# Fitting a minibinder to universal stress protein A

How can a small protein grip a surface where greasy side chains, exposed backbone and charged groups lie close together? Covering a nonpolar patch sheds water, but covering a polar group can cost it a hydrogen-bonding partner. This site on universal stress protein A from Chloroflexota, built mostly of helices and loops, poses that problem.

The target sequence is: MFKRILVALDGSTHSQRSFEYAKDLTLKYSAQLVLIHAFGPIPRELGSPIIEQIEAHAVEEGRRIVEQAQAQLANMNLNVTTEILEGPAAEAILRTAETYTCDLIVLGSRGLGTFEGLLLGSVSNTVLQHAKIPVLIVK

The 70-residue starting binder is: MKKEKLHPSIEIEVPEQIEASWVEVTDEDGEKYVVSNLYDKDTGDIFRFIFLESGALKEVKKFHIEDFFQ

Backbone model:
């Protein structure tokens, strides 16, 4: 049924749970797996050298997240592709799914809650609204 | 230039007019985050960062200090 499955990773507990489901489905269908981590975007108005320092930390942490997930896939003989991208997460997920011709997107259900008046967009809601392929939301 | 922390594990160099602050928060599911602000006193701009406890960057938004006056 599924040939290429995309899963989004952000290092949270919800992301780890969605990764477990994506891993299981990939094994069961002998699919290919695409791991994506998106950060930012980082406003250009921050200027140098602030932007470069933030980008370096974000990329370094993104690599740790992806490498930790890859380590969990060791010895499973899976075809795995990884992407680390700057940009709004929903947009990065949708574009990457199209680029790799994925036929399933796997996401966690939670973004950050609302606190201190900060409205945190629901990546899963935006992906659900715009995706042209099945989306599995893991709570 | 001076050094400021955005996260317990992230220290950056910023211009002297920048004030930095951060706070740890926990969401309804027990997930821990760090919310950080860089405030530019010269422009009034505020850049708010959302990090995971690990330091992974989730989001950055720009505000202006006047957005918080009534």
């Amino acid at each position: 049924m599924f040939k290429r499955i995309l899963v989004a990773l952000d290092g949270s507990t919800h992301s780890q749970r969605s990764f477990e489901y994506a891993k299981d489905l990939t094994l069961k269908y002998s699919a290919q797996l695409v791991l994506i981590h998106a950060f930012g975007p980082i406003p250009r108005e921050l200027g140098s050298p602030i932007i470069e320092q933030i980008e370096a930390h974000a990329v370094e942490e993104g690599r740790r997240i992806v490498e930790q997930a890859q380590a969990q896939l060791a010895n499973m003989n899976l075809n795995v592709t990884t992407e680390i991208l700057e940009g709004p997460a929903a947009e990065a997920i949708l574009r990457t799914a199209e680029t790799y011709t994925c036929d399933l997107i796997v996401l966690g259900s939670r973004g950050l809650g609302t606190f201190e008046g900060l409205l945190l967009g629901s990546v899963s809601n935006t992906v659900l609204q715009h995706a042209k392929i099945p989306v599995l939301i893991v709570k | 230039m001076k050094k400021e922390k955005l996260h317990p594990s992230i220290e950056i160099e910023v211009p002297e007019q920048i004030e930095a602050s951060w706070v740890e928060v926990t969401d309804e599911d027990g997930e821990k985050y760090v919310v950080s602000n860089l405030y530019d006193k010269d422009t009034g701009d505020i850049f708010r960062f959302i990090f995971l406890e690990s330091g992974a960057l989730k989001e950055v938004k720009k505000f202006h200090i006047e957005d918080f006056f009534q």

Every structure and outcome here comes from computer prediction, with nothing measured in a laboratory. Each mutant is made from, and compared with, the best design so far, called the working design. Mutations always refer to the binder.

## 1. I12W and S54R

Do I12W and S54R leave predicted binding intact? No, they severely impair it. Binder strand residue I12 rests against target Q53 and I54, while loop residue S54 grazes target E61. The mutant has no reliable pose. Tryptophan may be too bulky, but the mutations cannot be judged separately.

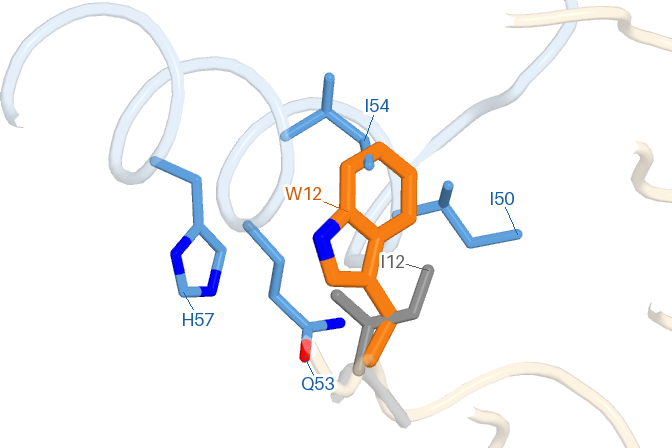
I12W overlaid on the earlier pose, with the old side chain gray, the new one orange and target I50, Q53, I54 and H57 blue. Only one of the repeated predictions is pictured each time, with dashes for its possible hydrogen bonds; a bond that most other predictions lack is treated as absent in the text.

## 2. K61E

Is K61E predicted to bind more strongly than the working design? No, more weakly. Strand residue K61 has no lasting contact with the target, yet reversing its charge leaves the pose uncertain. The contacts do not explain why.

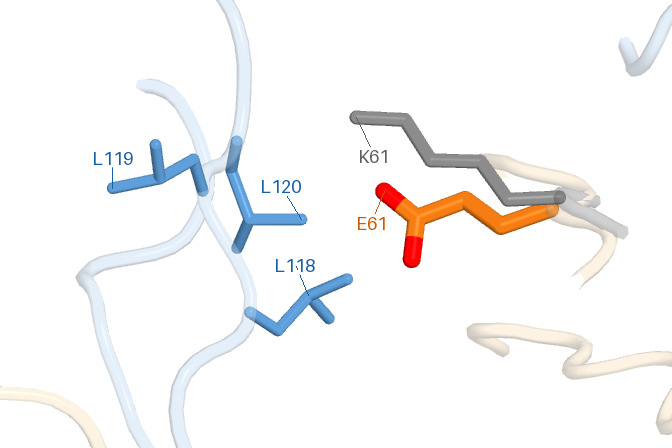
K61E overlaid on the earlier pose, near target L118, L119 and L120.

## 3. K58E

Is K58E a predicted upgrade? No, a downgrade. Strand residue K58 forms a salt bridge with target D10 and touches target L112. Glutamate would put acid beside acid, which may be why the mutant cannot be placed confidently.

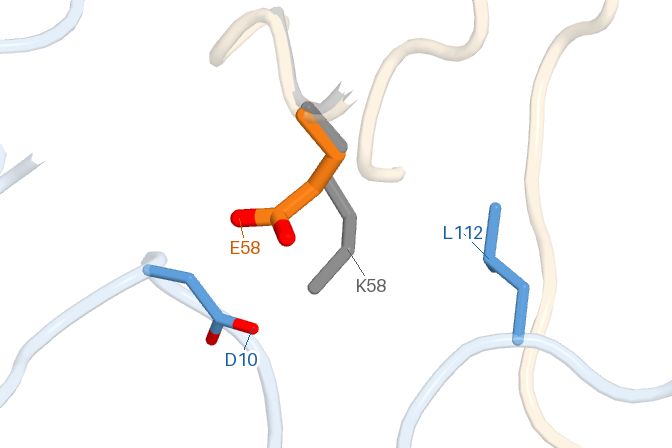
K58E overlaid on the earlier pose, beside target D10 and L112.

## 4. K58L

Would you keep K58L or drop it? Keep it: predicted binding improves, and this becomes the working design. Leucine gives up the salt bridge but still lies against target D10. Binder Y33 shifts from target L112 to L120 and R110, hydrogen-bonding to the latter. Binder D29 loses its salt bridge to R110, and binder I50 leaves L112. A nonpolar side chain apparently suits this partly greasy spot better than either charge.

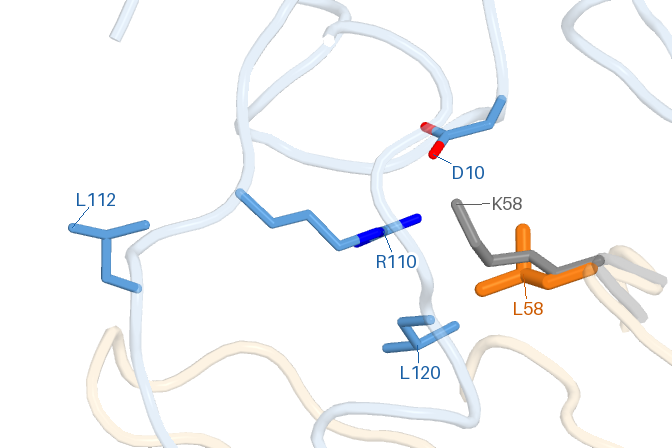
K58L with target D10, R110, L112 and L120.

## 5. E11H and L57E

What effect do E11H and L57E have on predicted binding? A very unfavourable one, with no dependable pose. Strand residue E11 only brushes target H57, whereas loop residue L57 nestles among target F39, I42 and A58. Burying a charge there is the likelier problem, though neither mutation is tried alone.

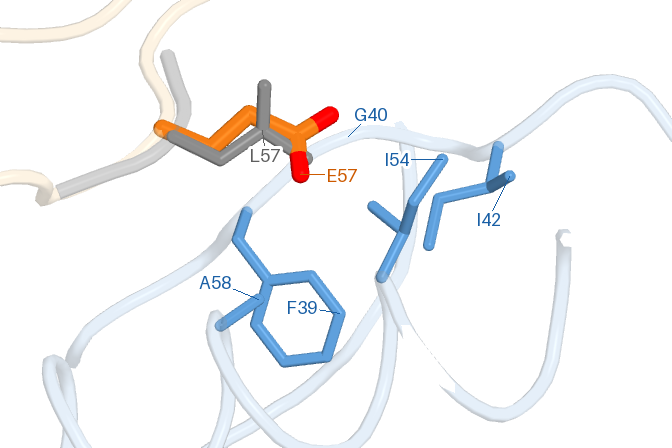
L57E overlaid on the earlier pose, among target F39, G40, I42, I54 and A58.

## 6. V35F and L52K

Does predicted binding survive V35F and L52K? No, it falls sharply, and the pose is unresolved. Both are strand positions: V35 has no consistent target contact, and L52 covers target G11 and S12. Lysine may fit poorly against that loop, or phenylalanine may crowd its neighbours.

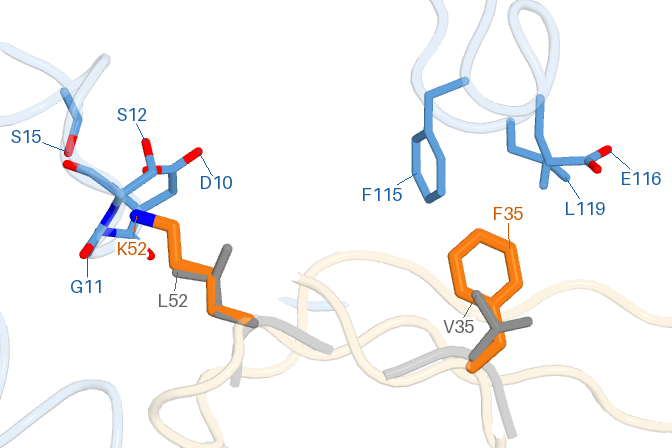
L52K and V35F overlaid on the earlier pose, near target D10, G11, S12, F115 and L119.

## 7. F47Y and A56F

Do F47Y and A56F make a stronger predicted binder? No, a much weaker one, without a convincing pose. Strand residue F47 lies on target P43, E45 and L46, and loop residue A56 skims target D10, E61 and I65. Either the added hydroxyl or the new ring could lack room.

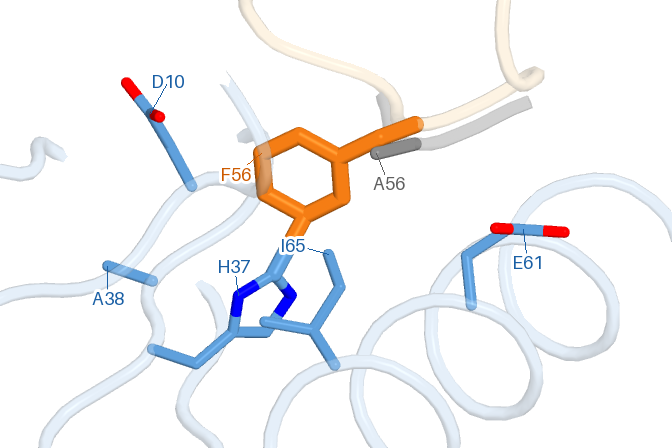
A56F near target D10, H37, A38, E61 and I65.

## 8. P15L, D27T and L38R

Are P15L, D27T and L38R an upgrade in the prediction? No, a steep downgrade that leaves no trustworthy pose. Loop residue P15 touches target I50. On the strands, D27 meets target F115, and L38 lightly contacts target L46 and I50. Losing proline's rigidity or bringing charge to a greasy patch could each hurt.

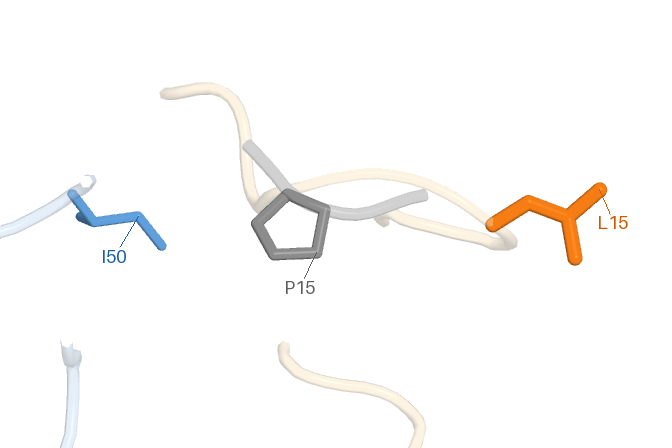
P15L overlaid on the earlier pose, beside target I50.

## 9. L6M

Is L6M worth keeping? Drop it: predicted binding suffers badly. L6, on the first strand, leans on target I54, while the mutant finds no clear pose. Leucine's branched shape may matter, but this contact hardly explains so large an effect.

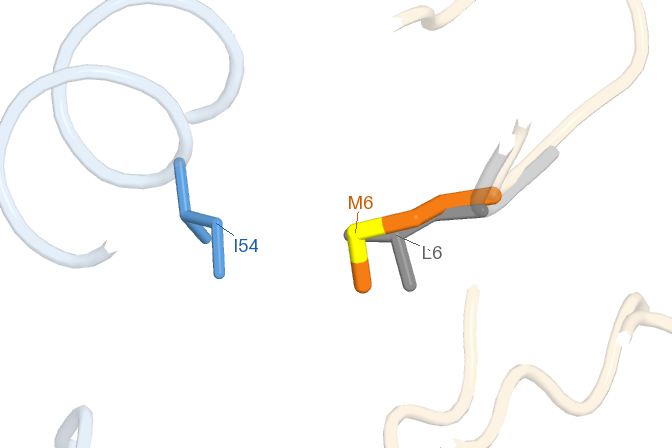
L6M overlaid on the earlier pose, beside target I54.

## 10. F49Y

How does F49Y affect predicted binding? Unfavourably. Strand residue F49 spans target L46 and I54, whereas tyrosine retains only I54. Binder Y33 also loses hold of target R110 and L120. The hydroxyl probably sits poorly among these nonpolar side chains.

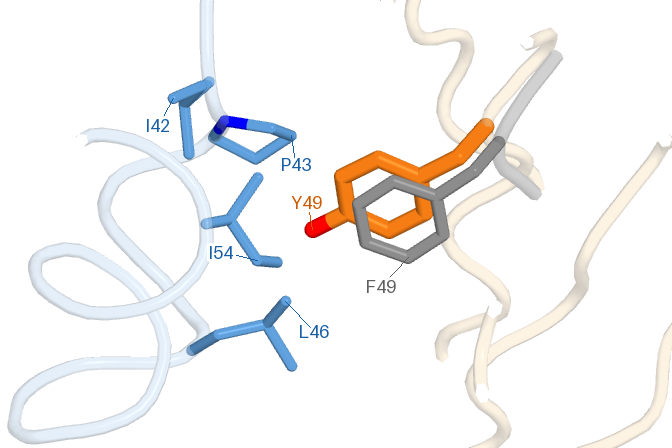
F49Y with target I42, P43, L46 and I54.

## 11. V60M

Does V60M leave predicted binding intact? No, it impairs it. Methionine touches target P43 just as valine does from this strand. Binder G55 gains a backbone hydrogen bond to target H57, but binder Y33 loses target R110 and L120. The longer side chain may nudge the binder out of position.

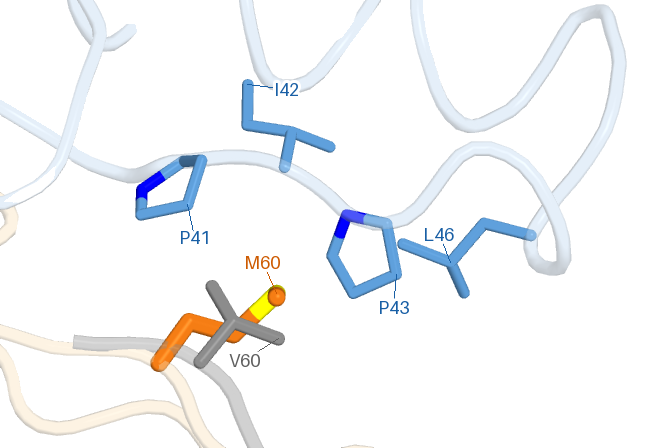
V60M with target P41, I42, P43 and L46.

## 12. F47N and V60G

Is the mutant with F47N and V60G predicted to bind more strongly? Yes, much more strongly, and it becomes the working design. N47 keeps target P43 and L46 but loses E45. G60 trades contact with P43 for a backbone-to-backbone hydrogen bond with target P41, and binder L57 forms another with target G40. Binder F49 now reaches P43.

Removing bulk plausibly lets the backbones approach, though neither mutation is isolated. The gain comes even though binder K62 loses its salt bridge to target E45 and binder D27 nears the like-charged target E116.

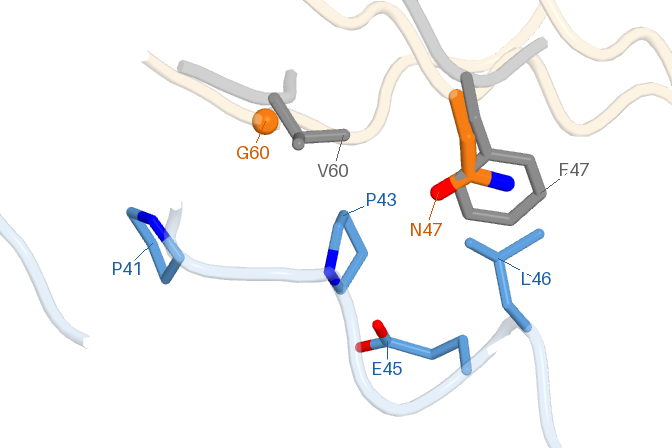
F47N and V60G with target P41, P43, E45 and L46.

## 13. S54D

Is S54D a predicted upgrade? No, a major downgrade, with no credible pose. Loop residue S54 sits at the edge of target E61, which could repel aspartate. The earlier mutant containing S54R also fares badly, so this spot may simply prefer something small and neutral.

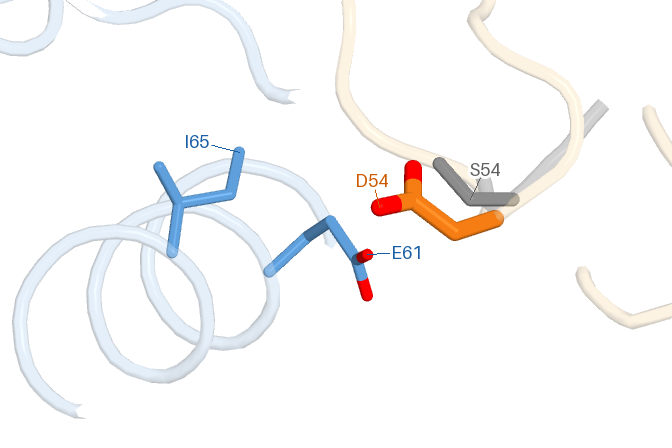
S54D overlaid on the earlier pose, near target E61 and I65.

## 14. M1E, W22Y and N47F

Would you keep M1E, W22Y and N47F? Keep them: predicted binding improves, giving a new working design. At the binder's tip, E1 loses methionine's contact with target P49, while strand position 22 has no regular target contact either way. The restored F47 covers target E45 as well as P43 and L46.

Binder Y33, L38 and F49 gain target L112, L46 and I42 respectively, and binder D27 no longer crowds target E116. Better nonpolar packing may be responsible, but the credit belongs to the set.

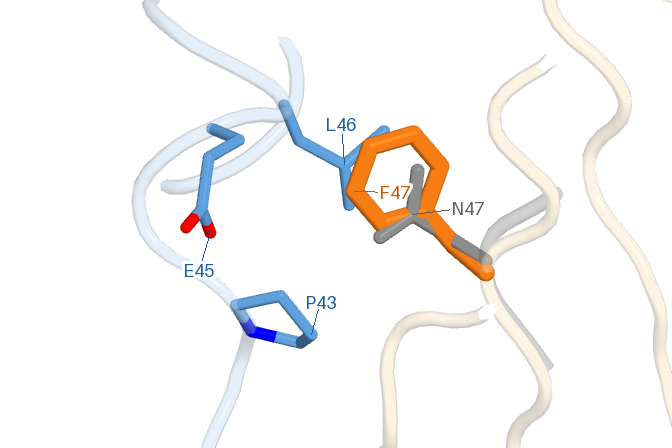
N47F with target P43, E45 and L46.

## 15. D29K

What does D29K do to predicted binding? Essentially nothing, so the working design stays. Loop residue D29 hydrogen-bonds to target H14. Lysine still touches H14, adds target G111 and bonds instead to the backbone of target S109. One polar contact seems to replace the other.

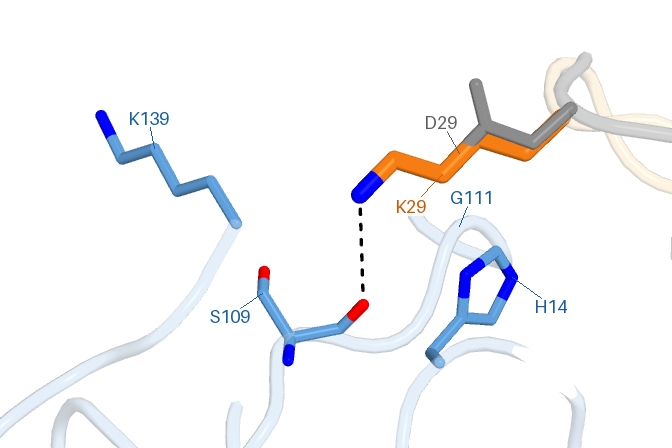
D29K with target H14, S109, G111 and K139.

## 16. R48M, F49W and L58H

Do the strand mutations R48M, F49W and L58H preserve predicted binding? No, they greatly weaken it. M48 loses arginine's faint contact with target L119. W49 keeps target P43, L46 and I54 but loses I42, and H58 stays by target D10 while swapping L120 for L112. Binder I12, V25 and I50 lose target I54, F115 and L120 respectively. The larger rings may disturb the fit, though no single cause is established.

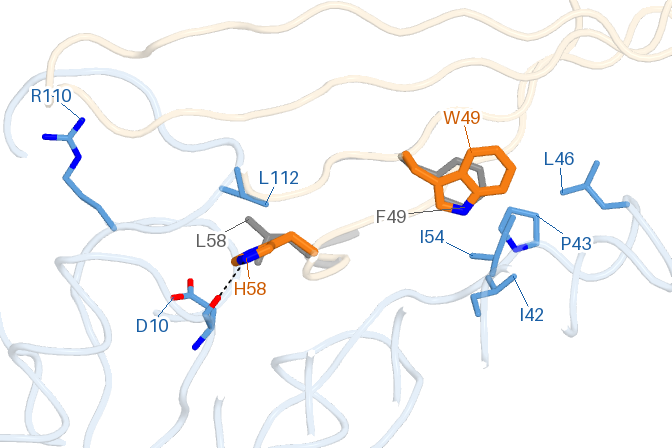
F49W and L58H with target D10, I42, P43, L46, I54, R110 and L112.

## What this target wants

The best design is mutant 14, which differs from the start by M1E, W22Y, K58L and V60G. Its interface is modelled with confidence, and its predicted binding is far better.

Its sequence is: EKKEKLHPSIEIEVPEQIEASYVEVTDEDGEKYVVSNLYDKDTGDIFRFIFLESGALLEGKKFHIEDFFQ

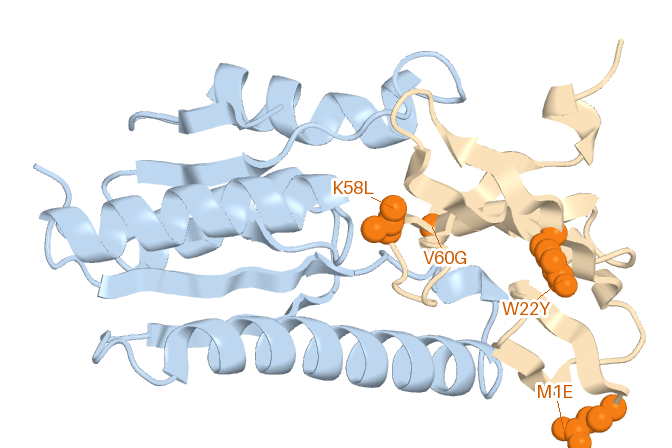
The final complex, with the target pale blue, the binder pale orange and side chains that differ from the start as orange spheres.

The predictions favor nonpolar binder side chains on two target patches. L6, I12, F47, F49 and L57 cover the region from target F39 to A58, while V25, Y33, I50 and L58 cover target L112, F115 and L120. Single mutations support leucine at binder positions 6 and 58, and phenylalanine at 49. Glycine at 60 accompanies backbone pairing with the target's G40 and P41, although it is never tested alone.

Polar contacts complete the modelled interface: binder E13 with target Q53, E31 with T13, S54 with E61, and K62 with E45. Binder position 29 tolerates either aspartate or lysine.

The predictions argue against glutamate at binder positions 58 and 61, aspartate at 54, tyrosine at 49, and methionine at 6 or 60. Evidence against charge at 52 and 57, or bulk at 12 and 56, is less certain because those mutations come in combinations.